Side-chain swaps in an antibody Fv directed at a PQQ enzyme-like repeat protein

The target was a PQQ enzyme-like repeat protein from Sulfurisoma sediminicola, possibly a single domain of it. Its site consisted of a largely hydrophobic N-terminal strand, neighbouring strands and the surrounding loops. Nothing was tested at the bench: all structures and effects on binding were computed.

Target sequence: MFMFLLLDTRTGQITQVQWNIETEKRFTEPLNLKPLVADGKPGRFTLYPTQNVYTFILLDQVSGNSWQVQWGKNPLITPIN

Starting Fv sequence: VH: QVQLVQSGAEVKKPGSSVKVSCKASGGSISELAISWVRQAPGQGLEWMGWIVPMADNINYAQKFQGRVIITADESSNTAYMELNSLKSEDTAVYYCAKFMMLVEGVGIVIPQSAFDIWGQGTMVTVSS VL: DIVLTQTPLSLPVSLGDQASISCRSSQSLVNILGNNSLHWYLQKPGQSPKLLIYKASDRASGVPDRFSGSGSGTDFTLKISRVEAEDLGVYFCSQLSEGDRVTFGAGTKLELK

Heavy- and light-chain residues carry the prefixes H: and L:, and target residues carry none. Numbering is sequential along each chain and follows no antibody scheme. In the starting model, CDR-H3 lay along the N-terminal strand, with backbone hydrogen bonds from H:G107 to L5 and from H:V109 to M3. The light chain covered F2, F4 and W19, while CDR-H1 and CDR-H2 met Y54. Each design was built on, and compared with, the best one so far, termed the reference.

The first design, H:G105->W + H:I108->E in CDR-H3, was predicted to destabilize the complex severely. H:G105 had made no lasting contact, whereas H:I108 had rested on F4. A charge beside that ring could be costly, as could bulk in place of glycine, but the variant could not be placed reliably and the cause remained open.

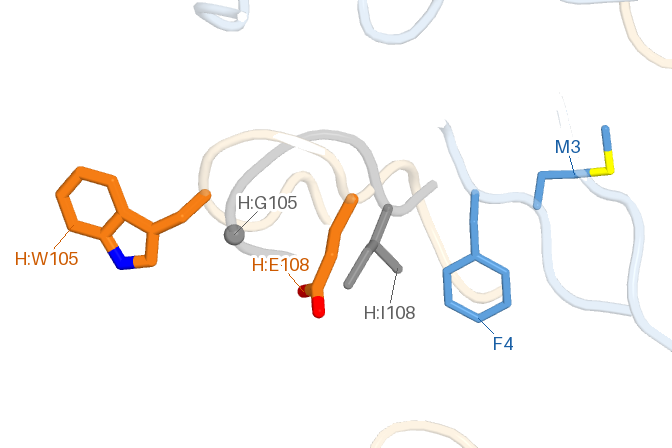
H:I108->E and H:G105->W near M3 and F4, with old side chains in gray, new ones in orange and target residues in blue. The close-ups each come from a single predicted structure, whose polar contacts are dashed; the description keeps to bonds found in a majority of the models.

With H:M54->L + H:G105->I, predicted affinity fell sharply. H:M54, in CDR-H2, had lain against Y54 and Q70, its backbone bonded to K73. No dependable pose emerged. Both designs so far had replaced H:G105, suggesting that the loop might need its flexibility, although neither isolated that swap.

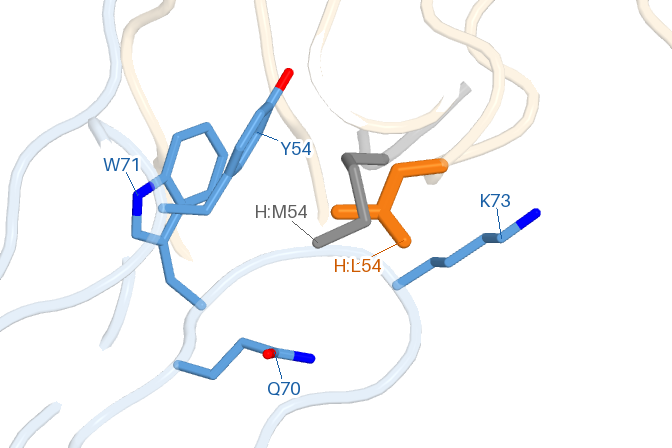
H:M54->L overlaid on the reference pose, with Y54, Q70, W71 and K73.

Predicted affinity was also much lower for H:G107->R + L:G99->P. H:G107 had paired with the L5 backbone, and L:G99, in CDR-L3, had only brushed N20, I21 and E22. The binding mode became uncertain. Glycine allows backbone angles that other residues resist, so either swap may have distorted its loop.

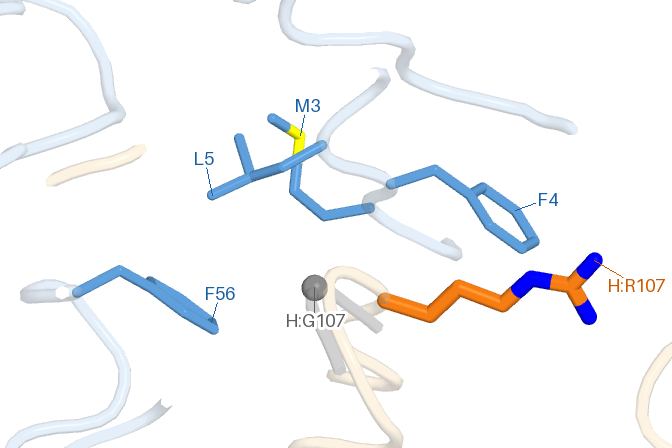
H:G107->R overlaid on the reference pose, with M3, F4, L5 and F56.

The single swap H:V109->L was predicted to destabilize the complex. The valine had bonded to the M3 backbone and fitted against F56 and W71, while the leucine variant had no trustworthy pose. Valine's shorter, β-branched side chain favors an extended strand and plausibly suited this position better.

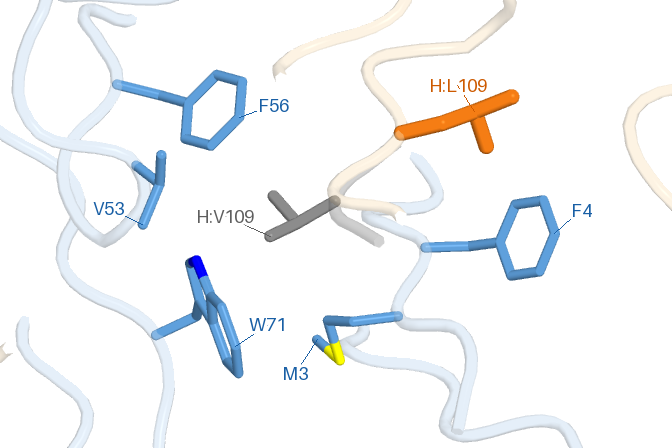
H:V109->L overlaid on the reference pose, with M3, F4, V53, F56 and W71.

H:P111->Y, also in CDR-H3, was predicted to stabilize the complex greatly and became the reference. The proline had touched M1, whereas the tyrosine lay against F2. H:I108 now formed the backbone bond to L5 and contacted L5 and L47, although L:E98 lost I21. The loop thus appeared to have slipped by one residue along the target strand. Removing proline, which constrains the backbone and lacks an amide hydrogen, may have permitted this pairing, while the new ring offered F2 an aromatic partner.

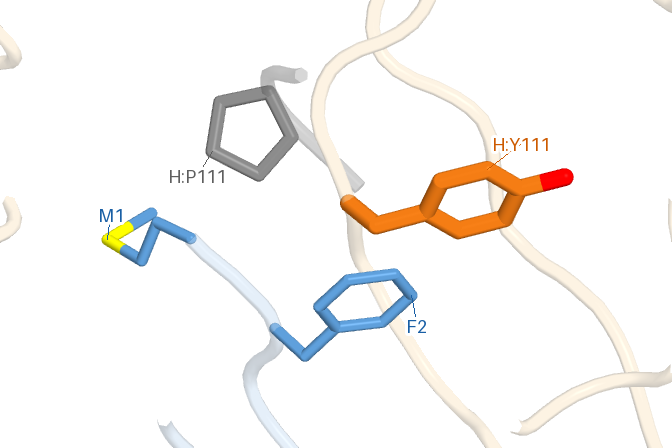
H:P111->Y beside M1 and F2.

H:D56->L, in CDR-H2, left predicted affinity essentially unchanged and was not kept. Both side chains lay against K73, which suggested that the aspartate's charge contributed little there.

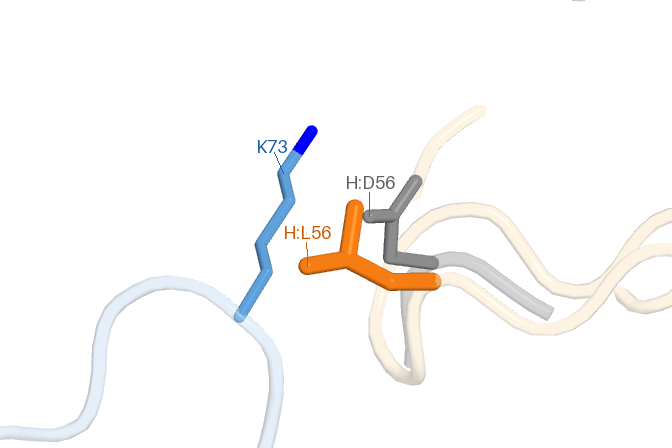
H:D56->L beside K73.

Predicted affinity decreased with H:Y111->R + L:S97->R. The heavy-chain arginine still met F2, and the one in CDR-L3 grazed F2 and I21, where serine had grazed only F2. L:E98 also reached F2. Added positive charge may have suited this nonpolar patch poorly, though the share of each swap was unresolved.

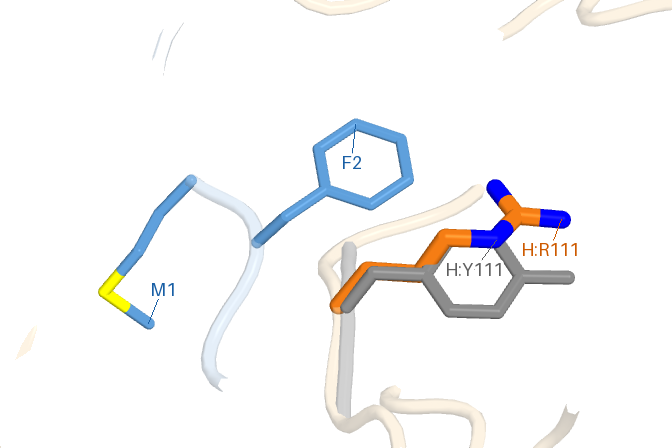
H:Y111->R beside M1 and F2.

The pair H:M54->V + L:L33->F lowered predicted affinity. Valine kept Y54 and the K73 backbone bond but exchanged Q70 for W71. In CDR-L1, phenylalanine reached F4 as well as F2. Despite further gains at M1 and F2, L:N31 lost F2, L:I32 lost F4 and L:E98 lost W19, so the larger ring may have displaced its neighbours.

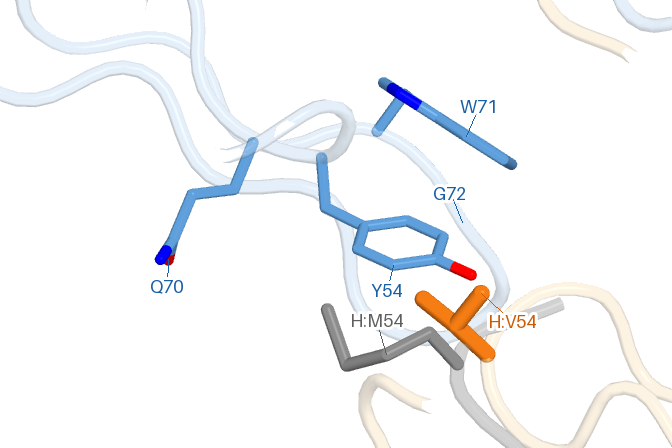
H:M54->V with Y54, Q70, W71 and G72.

H:A55->F + L:E98->L was predicted to destabilize the complex strongly. The CDR-H2 alanine had touched only M1, whereas phenylalanine also reached M3, Y54, W71 and G72. In CDR-L3, leucine met I21 where glutamate had met W19. Meanwhile H:I110 lost M3 and L5, and H:M54 lost Q70. The ring may have wedged into the interface at the expense of CDR-H3, although the loss of the acid could also have mattered.

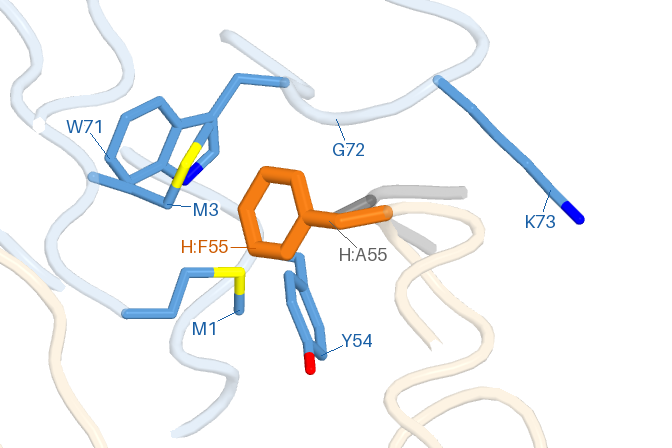
H:A55->F with M1, M3, Y54, W71, G72 and K73.

For H:E31->L + H:Q112->M, predicted affinity was higher, and both swaps entered the reference. The CDR-H1 leucine gave up a hydrogen bond to N52 but stayed against Y54, which H:M101 now also contacted. The CDR-H3 methionine remained on M1 and bonded to it backbone to backbone. L:E98 gained side-chain contact and a backbone bond with I21, while L:D100 lost both a salt bridge to K25 and an unfavorable approach to E22. Nonpolar side chains plausibly matched Y54 and M1 better, but neither swap could be credited alone.

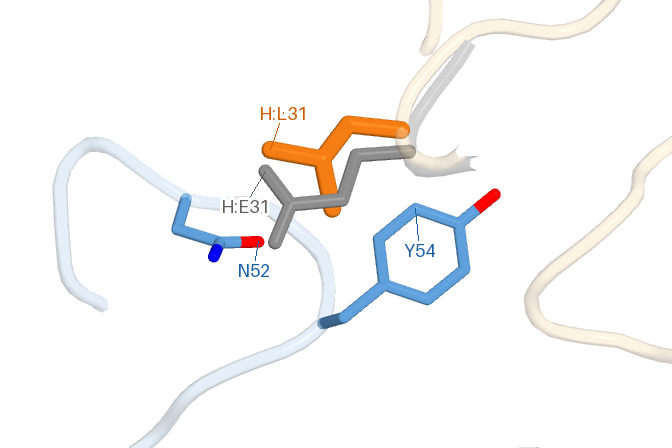
H:E31->L beside N52 and Y54.

A large decrease in predicted affinity followed H:Y111->L + L:I32->T. Leucine still touched F2, but the CDR-L1 threonine only skimmed the aromatic cluster where isoleucine had sat against F2 and W19. L:E98 also lost its side-chain contact with I21. Smaller residues probably covered these rings less well.

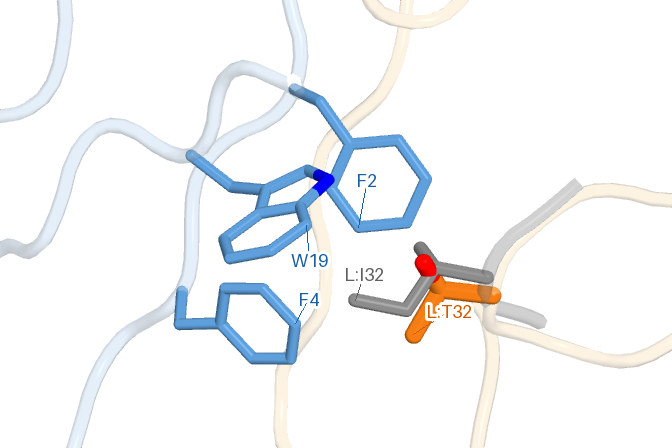
L:I32->T with F2, F4 and W19.

With H:Y111->D + L:E98->Y, predicted affinity was far lower. Aspartate put a charge against F2, and the light-chain tyrosine kept I21 but lost W19 and the backbone bond. CDR-H2 gained hydrogen bonds to Q18, yet H:V103 lost F56 and H:I110 lost L5. The polar gains apparently could not offset the poorer hydrophobic fit.

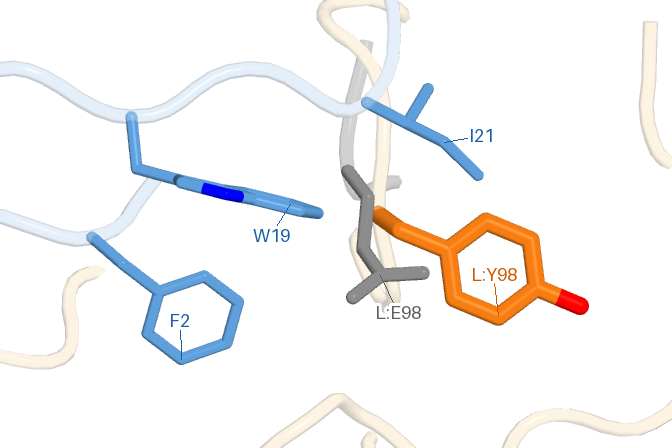
L:E98->Y with F2, W19 and I21.

H:Y111->F + L:I32->S decreased predicted affinity. Phenylalanine and serine both touched F2, but serine did not reach W19, and L:E98 again lost its side-chain contact with I21. The decline was milder than with leucine and threonine at these positions, consistent with, though not proof of, a preference for a ring at H:111.

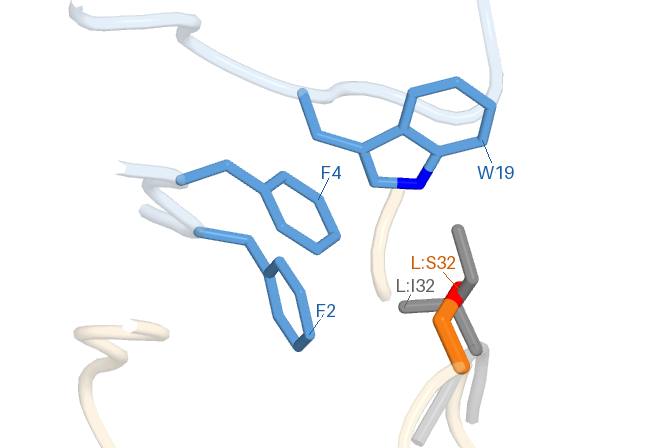
L:I32->S with F2, F4 and W19.

The CDR-H3 pair H:V109->A + H:Y111->G was predicted to destabilize the complex markedly. Alanine still met F4, as valine had in the shifted loop, but glycine made only glancing contact with M1 and F2. H:V52 gained M1 and L:L33 gained F4, seemingly too little to replace the lost side-chain surface and strand-forming tendency.

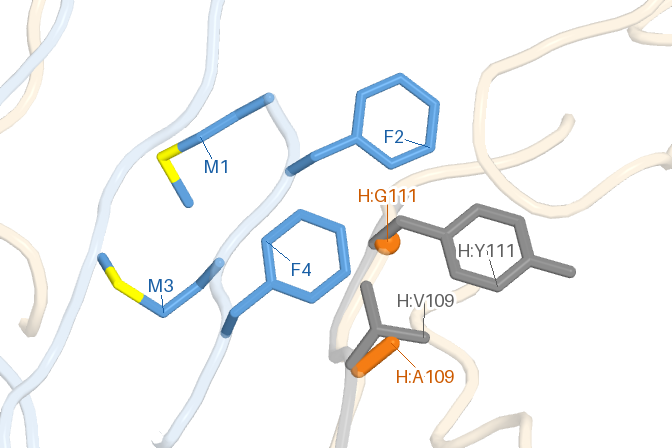
H:V109->A and H:Y111->G with M1, F2, M3 and F4.

Predicted affinity increased with H:V106->P + L:E98->D, and both swaps were retained. Neither residue at H:106, in CDR-H3, held a persistent target contact, so any benefit from proline was presumably conformational. Aspartate preserved the contacts with W19 and I21, including the backbone bond, and added F2. H:V52 gained M1 and L:L33 gained F4. The shorter acid may have fitted more closely, but the two effects were not separated.

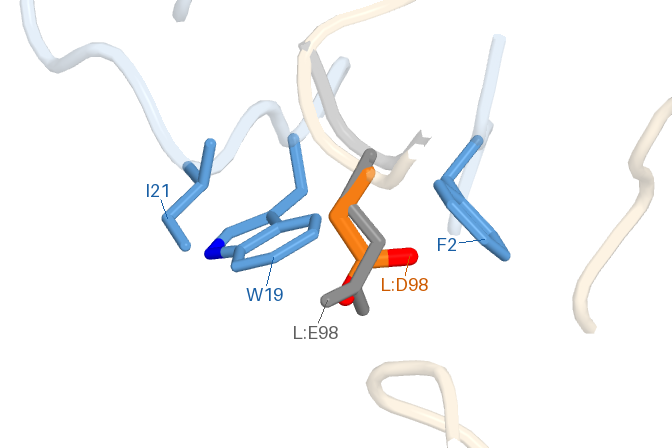
L:E98->D with F2, W19 and I21.

This design was the best overall, carrying H:E31->L + H:V106->P + H:P111->Y + H:Q112->M + L:E98->D. Its interface was modelled with confidence, and its predicted affinity was far higher than that of the starting Fv.

Final Fv sequence: VH: QVQLVQSGAEVKKPGSSVKVSCKASGGSISLLAISWVRQAPGQGLEWMGWIVPMADNINYAQKFQGRVIITADESSNTAYMELNSLKSEDTAVYYCAKFMMLVEGPGIVIYMSAFDIWGQGTMVTVSS VL: DIVLTQTPLSLPVSLGDQASISCRSSQSLVNILGNNSLHWYLQKPGQSPKLLIYKASDRASGVPDRFSGSGSGTDFTLKISRVEAEDLGVYFCSQLSDGDRVTFGAGTKLELK

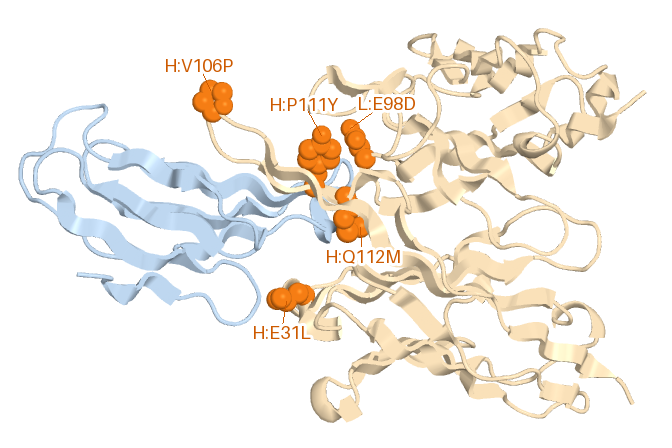
The final complex, with the target in pale blue, the Fv in pale orange and side chains differing from the start as orange spheres.

Overall, the predictions favored a CDR-H3 that paired with the target's N-terminal strand, through backbone bonds from H:I108, H:I110 and H:M112 to L5, M3 and M1. The two isoleucines covered L5 and F56, while the intervening H:V109 and H:Y111 met F4 and F2. Tyrosine in place of proline at H:111 was the only gain traced to a single swap. The favored surroundings were aliphatic residues at L:32 and L:33 against F2, F4 and W19, a short acid at L:98 beside I21, and leucine at H:31 and methionine at H:54 against Y54. H:56 tolerated either aspartate or leucine. The predictions argued against leucine at H:109 in the starting loop and, from paired swaps only, against replacing the loop glycines, placing charge at H:108 or H:111, shrinking H:111 or L:32, and adding bulk at H:55, L:33 or L:98.